# Shaping a nanobody against an HPt domain-containing protein

The starting design is a 117-residue nanobody modelled against a helical patch of an HPt domain-containing protein from Halieaceae. Structures and effects on binding alike are computed predictions, not measurements. Numbering runs sequentially along each chain and follows no antibody scheme.

Target: MILGKFRAEIAGDIAALGELAASGDPEPIRALAHRLKGTCSNAQAMPISNVAKLLQTAMAAGDMSQAPGLINALQLERESLEQYLADKGL

Starting nanobody: QVQLQESGGGLVQAGGSLRLSCAASGSTSGINAMGWYRQAPGKQRELVAVIVRSFKYYADSVKGRFTISRDNAKNTVYLQMDSLRPEDTAVYYCNANRYGYVPQQYWGQGTQVTVSS

A model of the two together, with the target as the first chain:
């Protein structure tokens, strides 16, 4: 996987999660969180993958109240990854 | 305000195909998620499919038979419905969502799909 493509894809997926949350339906959010978990796990981005798993689990239970906080946590972990990459000159 | 206009509904025999269209007009900037819901008589409205950015979601009951797509230049979302079954009979509603400080949701008037055996 090309690093730039991976970074763009997870940024887009997290943005899409926020946009889906406006609908109030948990199932599309669960499905996208599952994909994000797999993408990040395959790329060894485990902090993002672990939060995606929490979001997937909450949406599978229908608990929309957790969606805003967990989506925000995804964004914070993505920002932490971006900072780590910037520190490495990438 | 956003107006959603559905088209493409009708009567079709089981096993047949229909293509629904939903054209969005008005203040469409910021419309990110678009999709289709359906409501059969005596049932609650249910999500059929949604498209947001490159992500597509389908209800289990239609997965593999229905395909959602979007033409951003025309602000139009499509639902290709293949291998139709009598249980797909419903009014199909287009839905659009604007994400932002005050999220907004818009609905079309609905288009009838009737699948005869």
């Amino acid at each position: 996987m090309i690093l730039g493509k991976f970074r763009a894809e997870i940024a887009g997926d997290i943005a899409a999660l926020g946009e889906l949350a406006a609908s109030g339906d948990p199932e599309p959010i669960r499905a996208l969180a599952h994909r994000l978990k797999g993408t990040c796990s395959n790329a060894q981005a485990m902090p993002i993958s672990n939060v995606a798993k929490l979001l997937q689990t909450a949406m599978a239970a229908g608990d929309m109240s957790q969606a805003p906080g967990l989506i925000n946590a995804l964004q914070l972990e993505r920002e932490s990854l971006e900072q780590y990459l910037a520190d490495k000159g990438l | 305000q956003v107006q959603l206009q559905e088209s493409g509904g009708g009567l079709v025999q089981a096993g047949g195909s229909l293509r629904l269209s939903c054209a969005a007009s008005g203040s469409t900037s910021g419309i990110n998620a678009m999709g289709w819901y359906r409501q059969a008589p005596g049932k609650q409205r249910e999500l059929v499919a949604v498209i947001v950015r490159s992500f597509k979601y389908y209800a289990d009951s239609v997965k593999g038979r229905f395909t959602i797509s979007r033409d951003n230049a025309k602000n139009t979302v499509y639902l290709q419905m293949d291998s139709l079954r009598p249980e797909d009979t419903a009014v199909y509603y287009c839905n659009a969502n604007r994400y932002g400080y005050v999220p907004q949701q818009y609905w079309g008037q609905g288009t009838q799909v009737t699948v005869s055996s």

The binder's CDR2 supplies much of the contact. Its Val50, Val52, Phe55 and Tyr57 cover a largely nonpolar surface formed by target Ala16, Leu20, Pro28, Ala31 and Leu32. Target Glu19 takes a salt bridge from binder Arg53 and a hydrogen bond from Asn32 in CDR1. CDR3 rests along target Gly18, Glu19, Ala22 and Ser23, while the framework's Tyr37 hydrogen-bonds to target Asp25.

Each round makes swaps in the best binder so far, the incumbent, and is judged against it.

## Round 1: Ser54Thr, Asn97Ile and Tyr99Ser

In CDR2, Ser54 grazes target Arg35. In CDR3, Asn97 lies against target Ser23, and Tyr99 against Gly18 and Glu19. Here the three swaps raise predicted binding, and the variant becomes the incumbent.

Thr54 still only grazes Arg35, Ile97 reaches both Ala22 and Ser23, and Ser99 just brushes Glu19. Isoleucine may suit the target's alanine better than a polar amide does, although no swap can be credited alone.

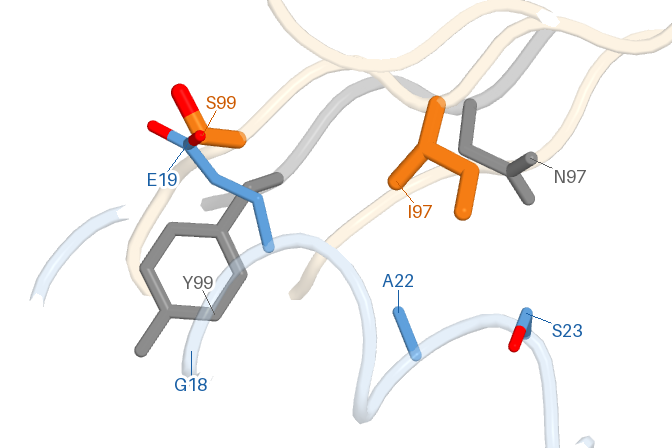
Asn97Ile and Tyr99Ser beside target Gly18, Glu19, Ala22 and Ser23, with old side chains gray, new ones orange and target residues blue. Only one of the repeated predictions is pictured each time, with dashes for its possible hydrogen bonds; the text counts only contacts that most of the models share.

## Round 2: Thr54Met, Phe55Leu and Ser99Gln

Thr54 and Ser99 make only glancing contacts, whereas Phe55 packs against target Leu20, Ala31 and Leu32. Predicted affinity after these swaps is sharply reduced, so the incumbent stays.

The variant has no reliable placement on the target. Losing the broad phenyl ring is a plausible cause, but the two longer side chains could also interfere.

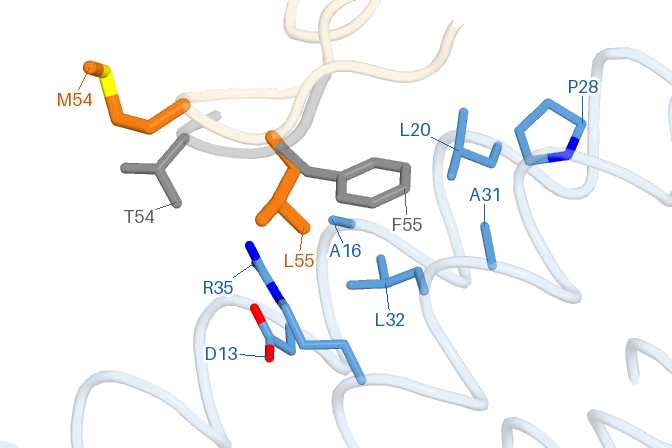
Phe55Leu and Thr54Met laid onto the earlier pose, near target Leu20, Ala31, Leu32 and Arg35.

## Round 3: Lys56Ile

Lys56 sits between the two CDR2 aromatics and has no lasting contact with the target. Put simply, the swap is predicted to make this binder stick more tightly, and it is carried forward.

Ile56 makes no steady contact either. Elsewhere, Phe55 gains target Arg35, Ser99 hydrogen-bonds to target Glu19, and Val52 loses touch with that glutamate. A β-branched residue might steady the neighboring backbone, but the contacts do not establish a cause.

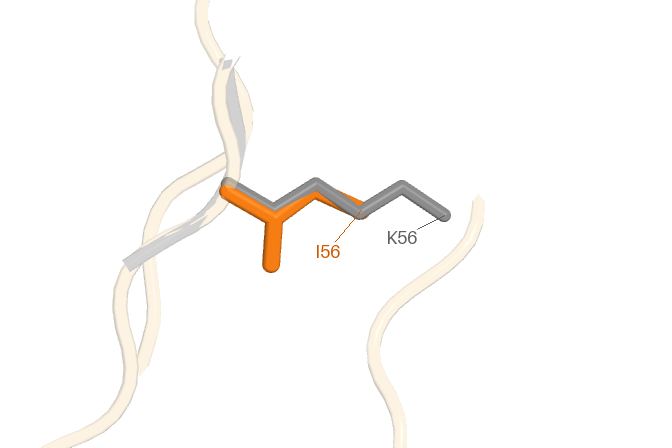
Lys56Ile, with no target residue close enough to be drawn.

## Round 4: Arg53Pro, Thr54Arg and Pro103Leu

Arg53 lies along target Ala15 and Ala16 and pairs with Glu19. Thr54 skims target Arg35, and CDR3's Pro103 skims Ala22. Here the swaps lower predicted binding greatly and are discarded.

No dependable pose emerges. Proline cannot form the salt bridge and restricts the backbone, while an arginine at 54 could repel target Arg35. Either might contribute.

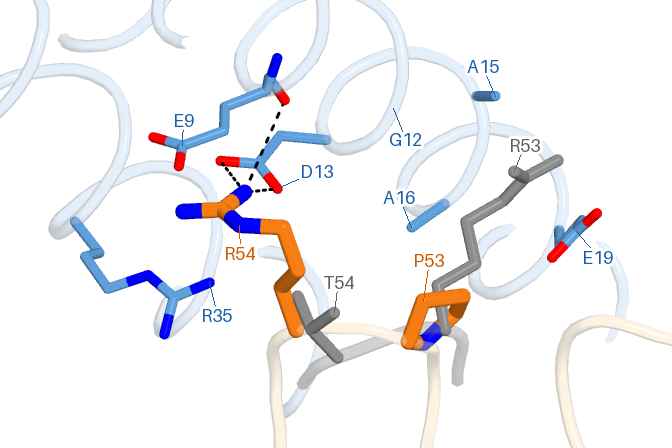
Thr54Arg and Arg53Pro near target Ala15, Ala16, Glu19 and Arg35.

## Round 5: Arg53Lys and Tyr57Ile

Arg53 bridges to target Glu19, and Tyr57 lies across target Glu27, Pro28 and Ala31. Computed affinity after the pair is much reduced, leaving the incumbent in place.

The model cannot settle on a pose. Lysine keeps the charge but lacks arginine's flat, multiply hydrogen-bonding head, and isoleucine lacks a ring to lay against proline. The two losses cannot be separated.

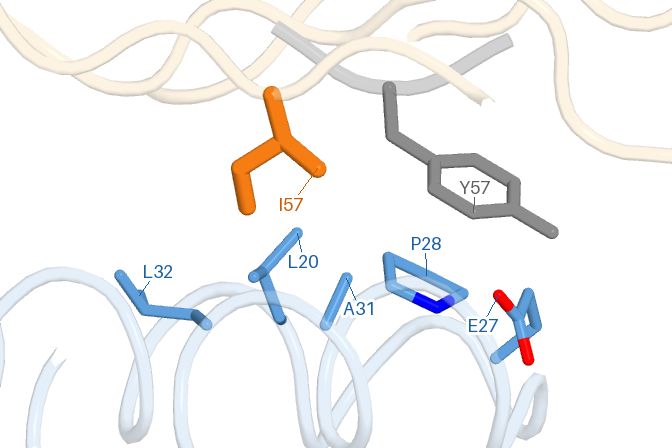
Tyr57Ile beside target Glu27, Pro28 and Ala31.

## Round 6: Tyr57Lys, Ser99His and Gln105Ser

Tyr57 covers target Glu27, Pro28 and Ala31, Ser99 hydrogen-bonds to Glu19, and CDR3's Gln105 brushes Ala22 and Ser23. Put simply, this variant is expected to stick far less tightly, and it is set aside.

Its position on the target is uncertain. Lysine could in principle pair with Glu27, but it probably replaces the ring's packing poorly. The CDR3 swaps may share the blame.

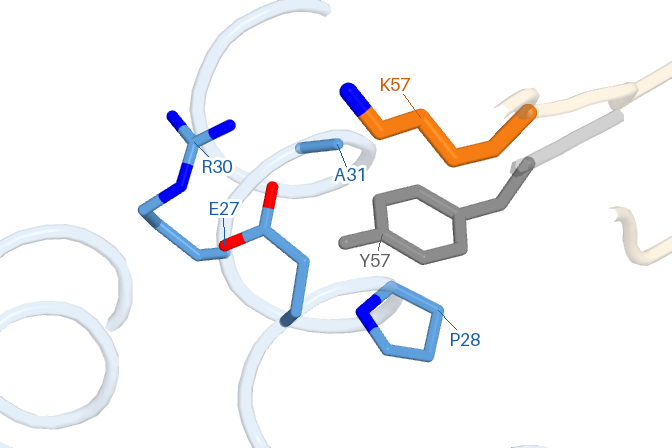
Tyr57Lys near target Glu27, Pro28, Arg30 and Ala31.

## Round 7: Val50Pro and Ser99Pro

Val50 touches target Leu20 and Pro28, while Ser99 packs against Glu19 and donates a hydrogen bond to it. Here the swaps keep predicted binding about steady, and the incumbent is retained.

Pro50 preserves both contacts, and Pro99 touches Glu19 without the hydrogen bond. Phe55 trades target Arg35 for Pro28, and Asn32 stops packing on Glu19. Compact side chains appear acceptable at both positions, and the serine's bond seems dispensable in this setting.

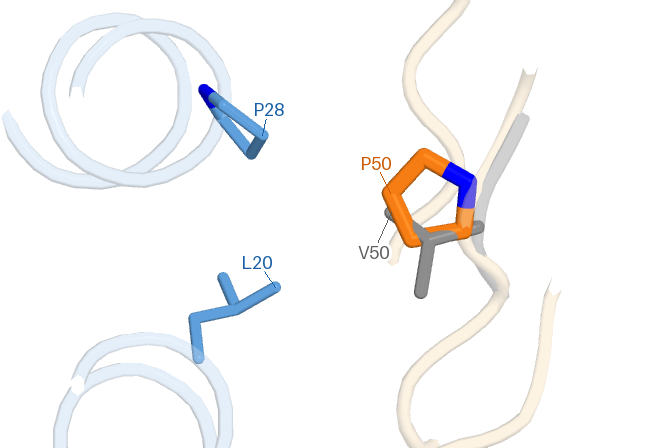
Val50Pro beside target Leu20 and Pro28.

## Round 8: Ala33Thr and Val52Ala

Ala33 in CDR1 has no consistent target contact, and Val52 rests on target Ala16 and Leu20. Predicted affinity after these swaps is improved, giving a new incumbent.

Thr33 hydrogen-bonds to target Glu19 as Asn32 lets go, and Ala52 keeps only Leu20. Arg53 gains target Gly12, while contact with Pro28 passes from Val50 to Phe55. The smaller residue may let CDR2 settle against the helix while threonine holds the glutamate, though neither swap is tested alone.

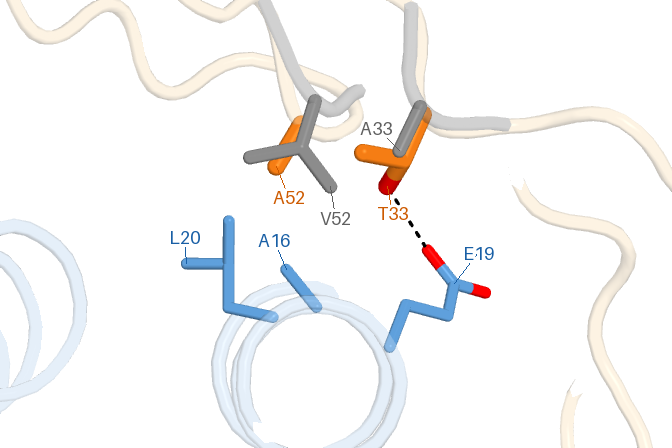
Val52Ala and Ala33Thr beside target Ala16, Glu19 and Leu20.

## Round 9: Ile97Arg and Gln105Val

In this incumbent, Ile97 packs against target Glu19, and Gln105 hydrogen-bonds to the backbone of target Ala22. Put simply, the swaps are predicted to loosen the binder's hold greatly, and they are dropped.

No convincing pose remains. Arginine complements glutamate in charge but may be too long for this spot, and valine's side chain cannot hydrogen-bond.

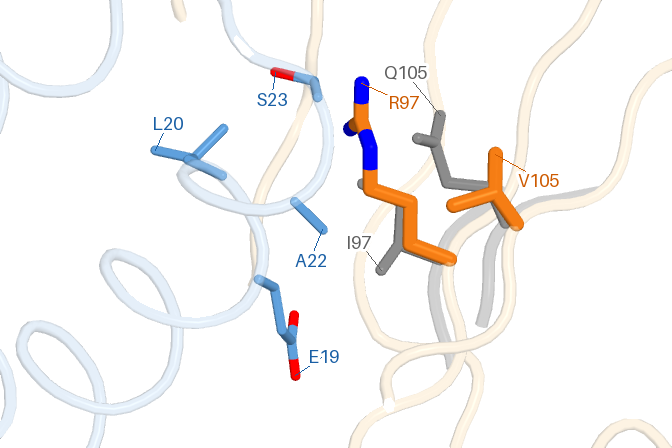
Ile97Arg and Gln105Val near target Glu19, Leu20, Ala22 and Ser23.

## Round 10: Ala52Leu

The methyl group of Ala52 touches target Leu20. Here this single swap lowers predicted binding steeply, so alanine stays.

The model no longer places the binder with confidence. Since valine and alanine both fit, the likely problem is space: leucine reaches farther and may push CDR2 off the helix. A nonpolar neighbor does not guarantee room for a larger nonpolar residue.

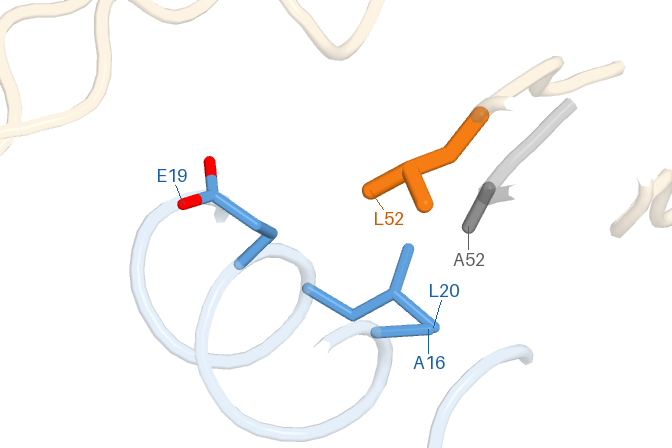
Ala52Leu beside target Ala16, Glu19 and Leu20.

## Round 11: Arg53Gly, Ser99Asn and Pro103Glu

Arg53 runs along target Gly12, Ala15 and Ala16 and pairs with Glu19. Ser99 also bonds to Glu19, and Pro103 rests on Ala22. Modelled affinity after the swaps is greatly reduced, and none is kept.

Gly53 has no stable contact, Asn99 only brushes Ala15 and Glu19, and Glu103 lies against Glu19. Tyr37 loses its bond to target Asp25, and Ala52 leaves Leu20. Removing the glutamate's positive partner while adding an acid beside it is probably costly.

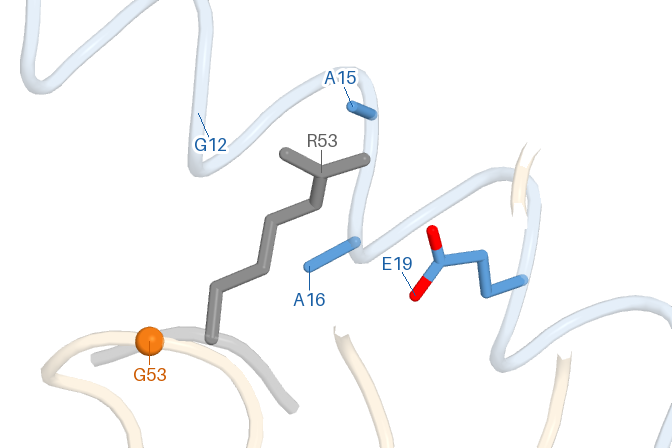
Arg53Gly beside target Gly12, Ala15, Ala16 and Glu19.

## Round 12: Phe55Leu and Ser99Asn

Phe55 now spans target Leu20, Pro28, Ala31, Leu32 and Arg35, while Ser99 hydrogen-bonds to Glu19. Put simply, the pair is expected to make the binder stick far less tightly, and the incumbent stands.

Leu55 reaches only Pro28 and Leu32, and Asn99 touches Glu19 without bonding. Asn32 and the Thr33 backbone gain bonds to Glu19, but Arg53 loses its salt bridge and both target alanines. Leucine may underfill the patch and let CDR2 shift, although Asn99 could contribute.

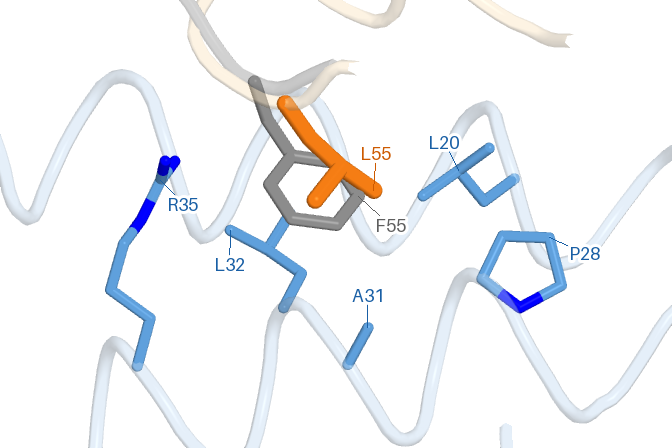
Phe55Leu among target Leu20, Pro28, Ala31, Leu32 and Arg35.

## Round 13: Phe55Ile, Tyr57Phe and Ile97Asp

Phe55 and Tyr57 together cover the surface around target Pro28 and Ala31, and Ile97 meets target Glu19. Here the swaps cut predicted binding sharply and are not adopted.

There is no trustworthy pose to inspect. Plausible causes include the missing ring at 55 and repulsion between Asp97 and the target's glutamate.

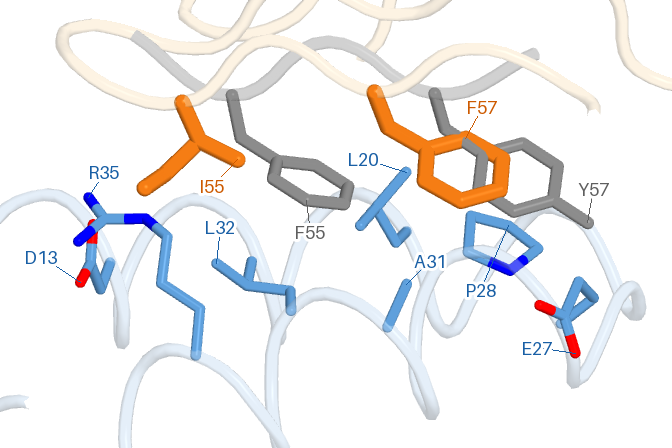
Phe55Ile and Tyr57Phe near target Leu20, Glu27, Pro28, Ala31 and Leu32.

## Round 14: Arg53His, Ile97Val and Ser99Asp

All three original residues meet target Glu19: Arg53 by a salt bridge, Ile97 by packing and Ser99 by a hydrogen bond. Predicted affinity after the swaps is reduced, so the incumbent holds.

His53 keeps target Ala15 and Ala16 and hydrogen-bonds to Glu19, and Val97 still packs there. Asp99, however, brings a like charge close to it. Tyr37 and Pro103 lose target Asp25 and Ala22, respectively. Poorer charge matching is the likely explanation, perhaps softened by histidine's retained contacts.

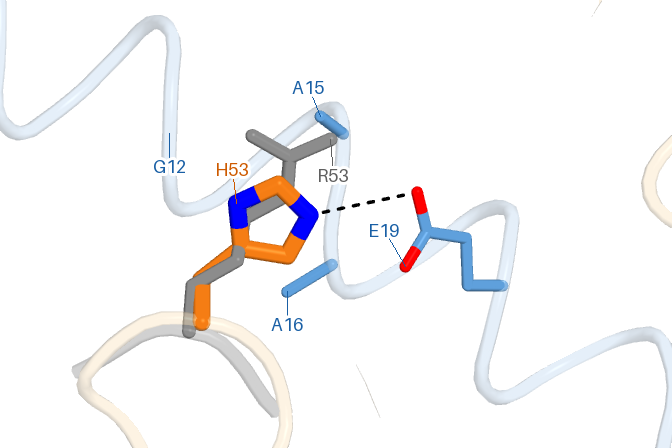
Arg53His beside target Gly12, Ala15, Ala16 and Glu19.

## Round 15: Phe55Arg, Tyr57His and Ser99Asn

The two rings flank target Pro28 and Ala31, while Ser99 bonds to Glu19. Put simply, the variant is predicted to stick much less tightly, and it is rejected.

The binder moves to a different site. Arg55 hydrogen-bonds to target Ser80 and Gln83, His57 to target Asn72, and Asn99 to target Asn50. The more polar side chains probably suit the original nonpolar patch poorly, and the new bonds do not appear to compensate.

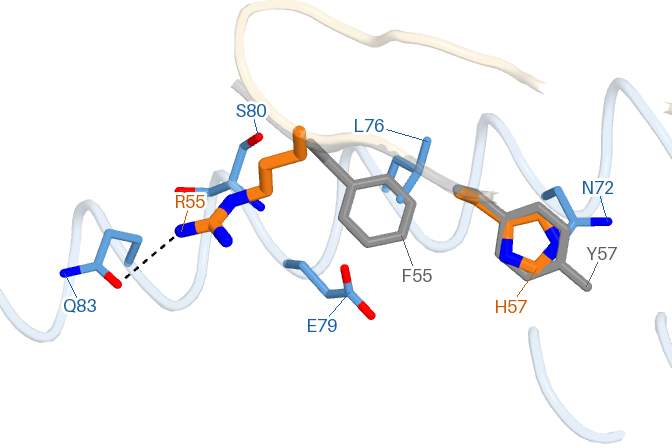
Phe55Arg and Tyr57His with the old binder laid onto the new pose, near target Asn72, Leu76, Glu79, Ser80 and Gln83.

## Round 16: Tyr57Phe

Tyr57 lies across target Glu27, Pro28 and Ala31. Here the swap leaves predicted binding about the same, and the incumbent keeps its place.

Phe57 preserves these contacts, though Pro103 slips off target Ala22. The hydroxyl therefore seems unnecessary, which suggests that the loss in round 13 came mainly from the other swaps.

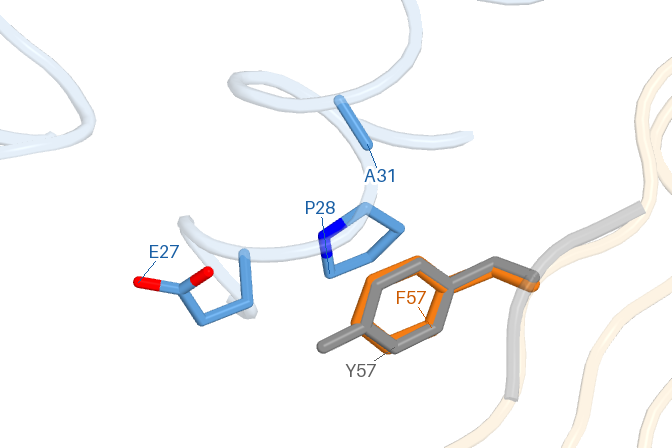
Tyr57Phe beside target Glu27, Pro28 and Ala31.

## The resulting design

The best design is the incumbent from round 8, carrying Ala33Thr, Val52Ala, Ser54Thr, Lys56Ile, Asn97Ile and Tyr99Ser. Its interface is modelled with confidence, and its predicted binding is far better than that of the start.

Final nanobody: QVQLQESGGGLVQAGGSLRLSCAASGSTSGINTMGWYRQAPGKQRELVAVIARTFIYYADSVKGRFTISRDNAKNTVYLQMDSLRPEDTAVYYCNAIRSGYVPQQYWGQGTQVTVSS

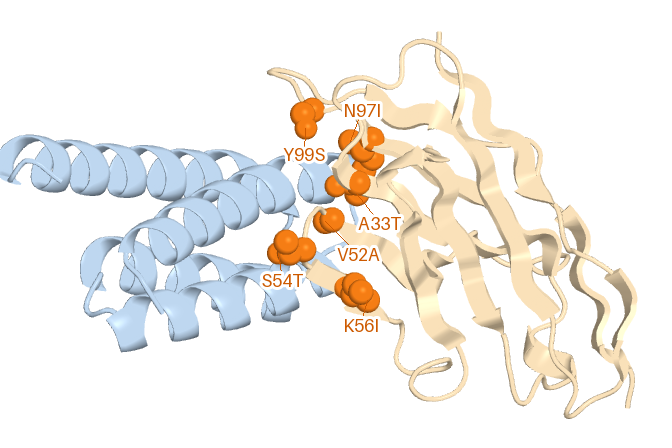
The whole final complex, with the target pale blue, the binder pale orange and side chains that differ from the start as orange spheres.

## What this target wants

The predictions favor aromatic cover for the target's nonpolar patch: phenylalanine at binder position 55, against Leu20, Pro28, Ala31 and Leu32, and tyrosine or phenylalanine at 57. Beside target Leu20, they favor compact residues, with valine or proline at 50 and alanine at 52. Isoleucine at 56 helps without steady contact of its own.

Target Glu19 is the polar hub. The favored binder surrounds it with Arg53 for charge, Thr33 and Ser99 for hydrogen bonds, and Ile97 for packing. At the rim, Tyr37 bonds to target Asp25, while Pro103 and Gln105 hold target Ala22.

The clearest thing to avoid is leucine-sized bulk at 52. The predictions also disfavor replacing Arg53 or Phe55, putting aliphatic or polar residues at 57, and placing acids near target Glu19, though these lessons rest on combined swaps and are less certain.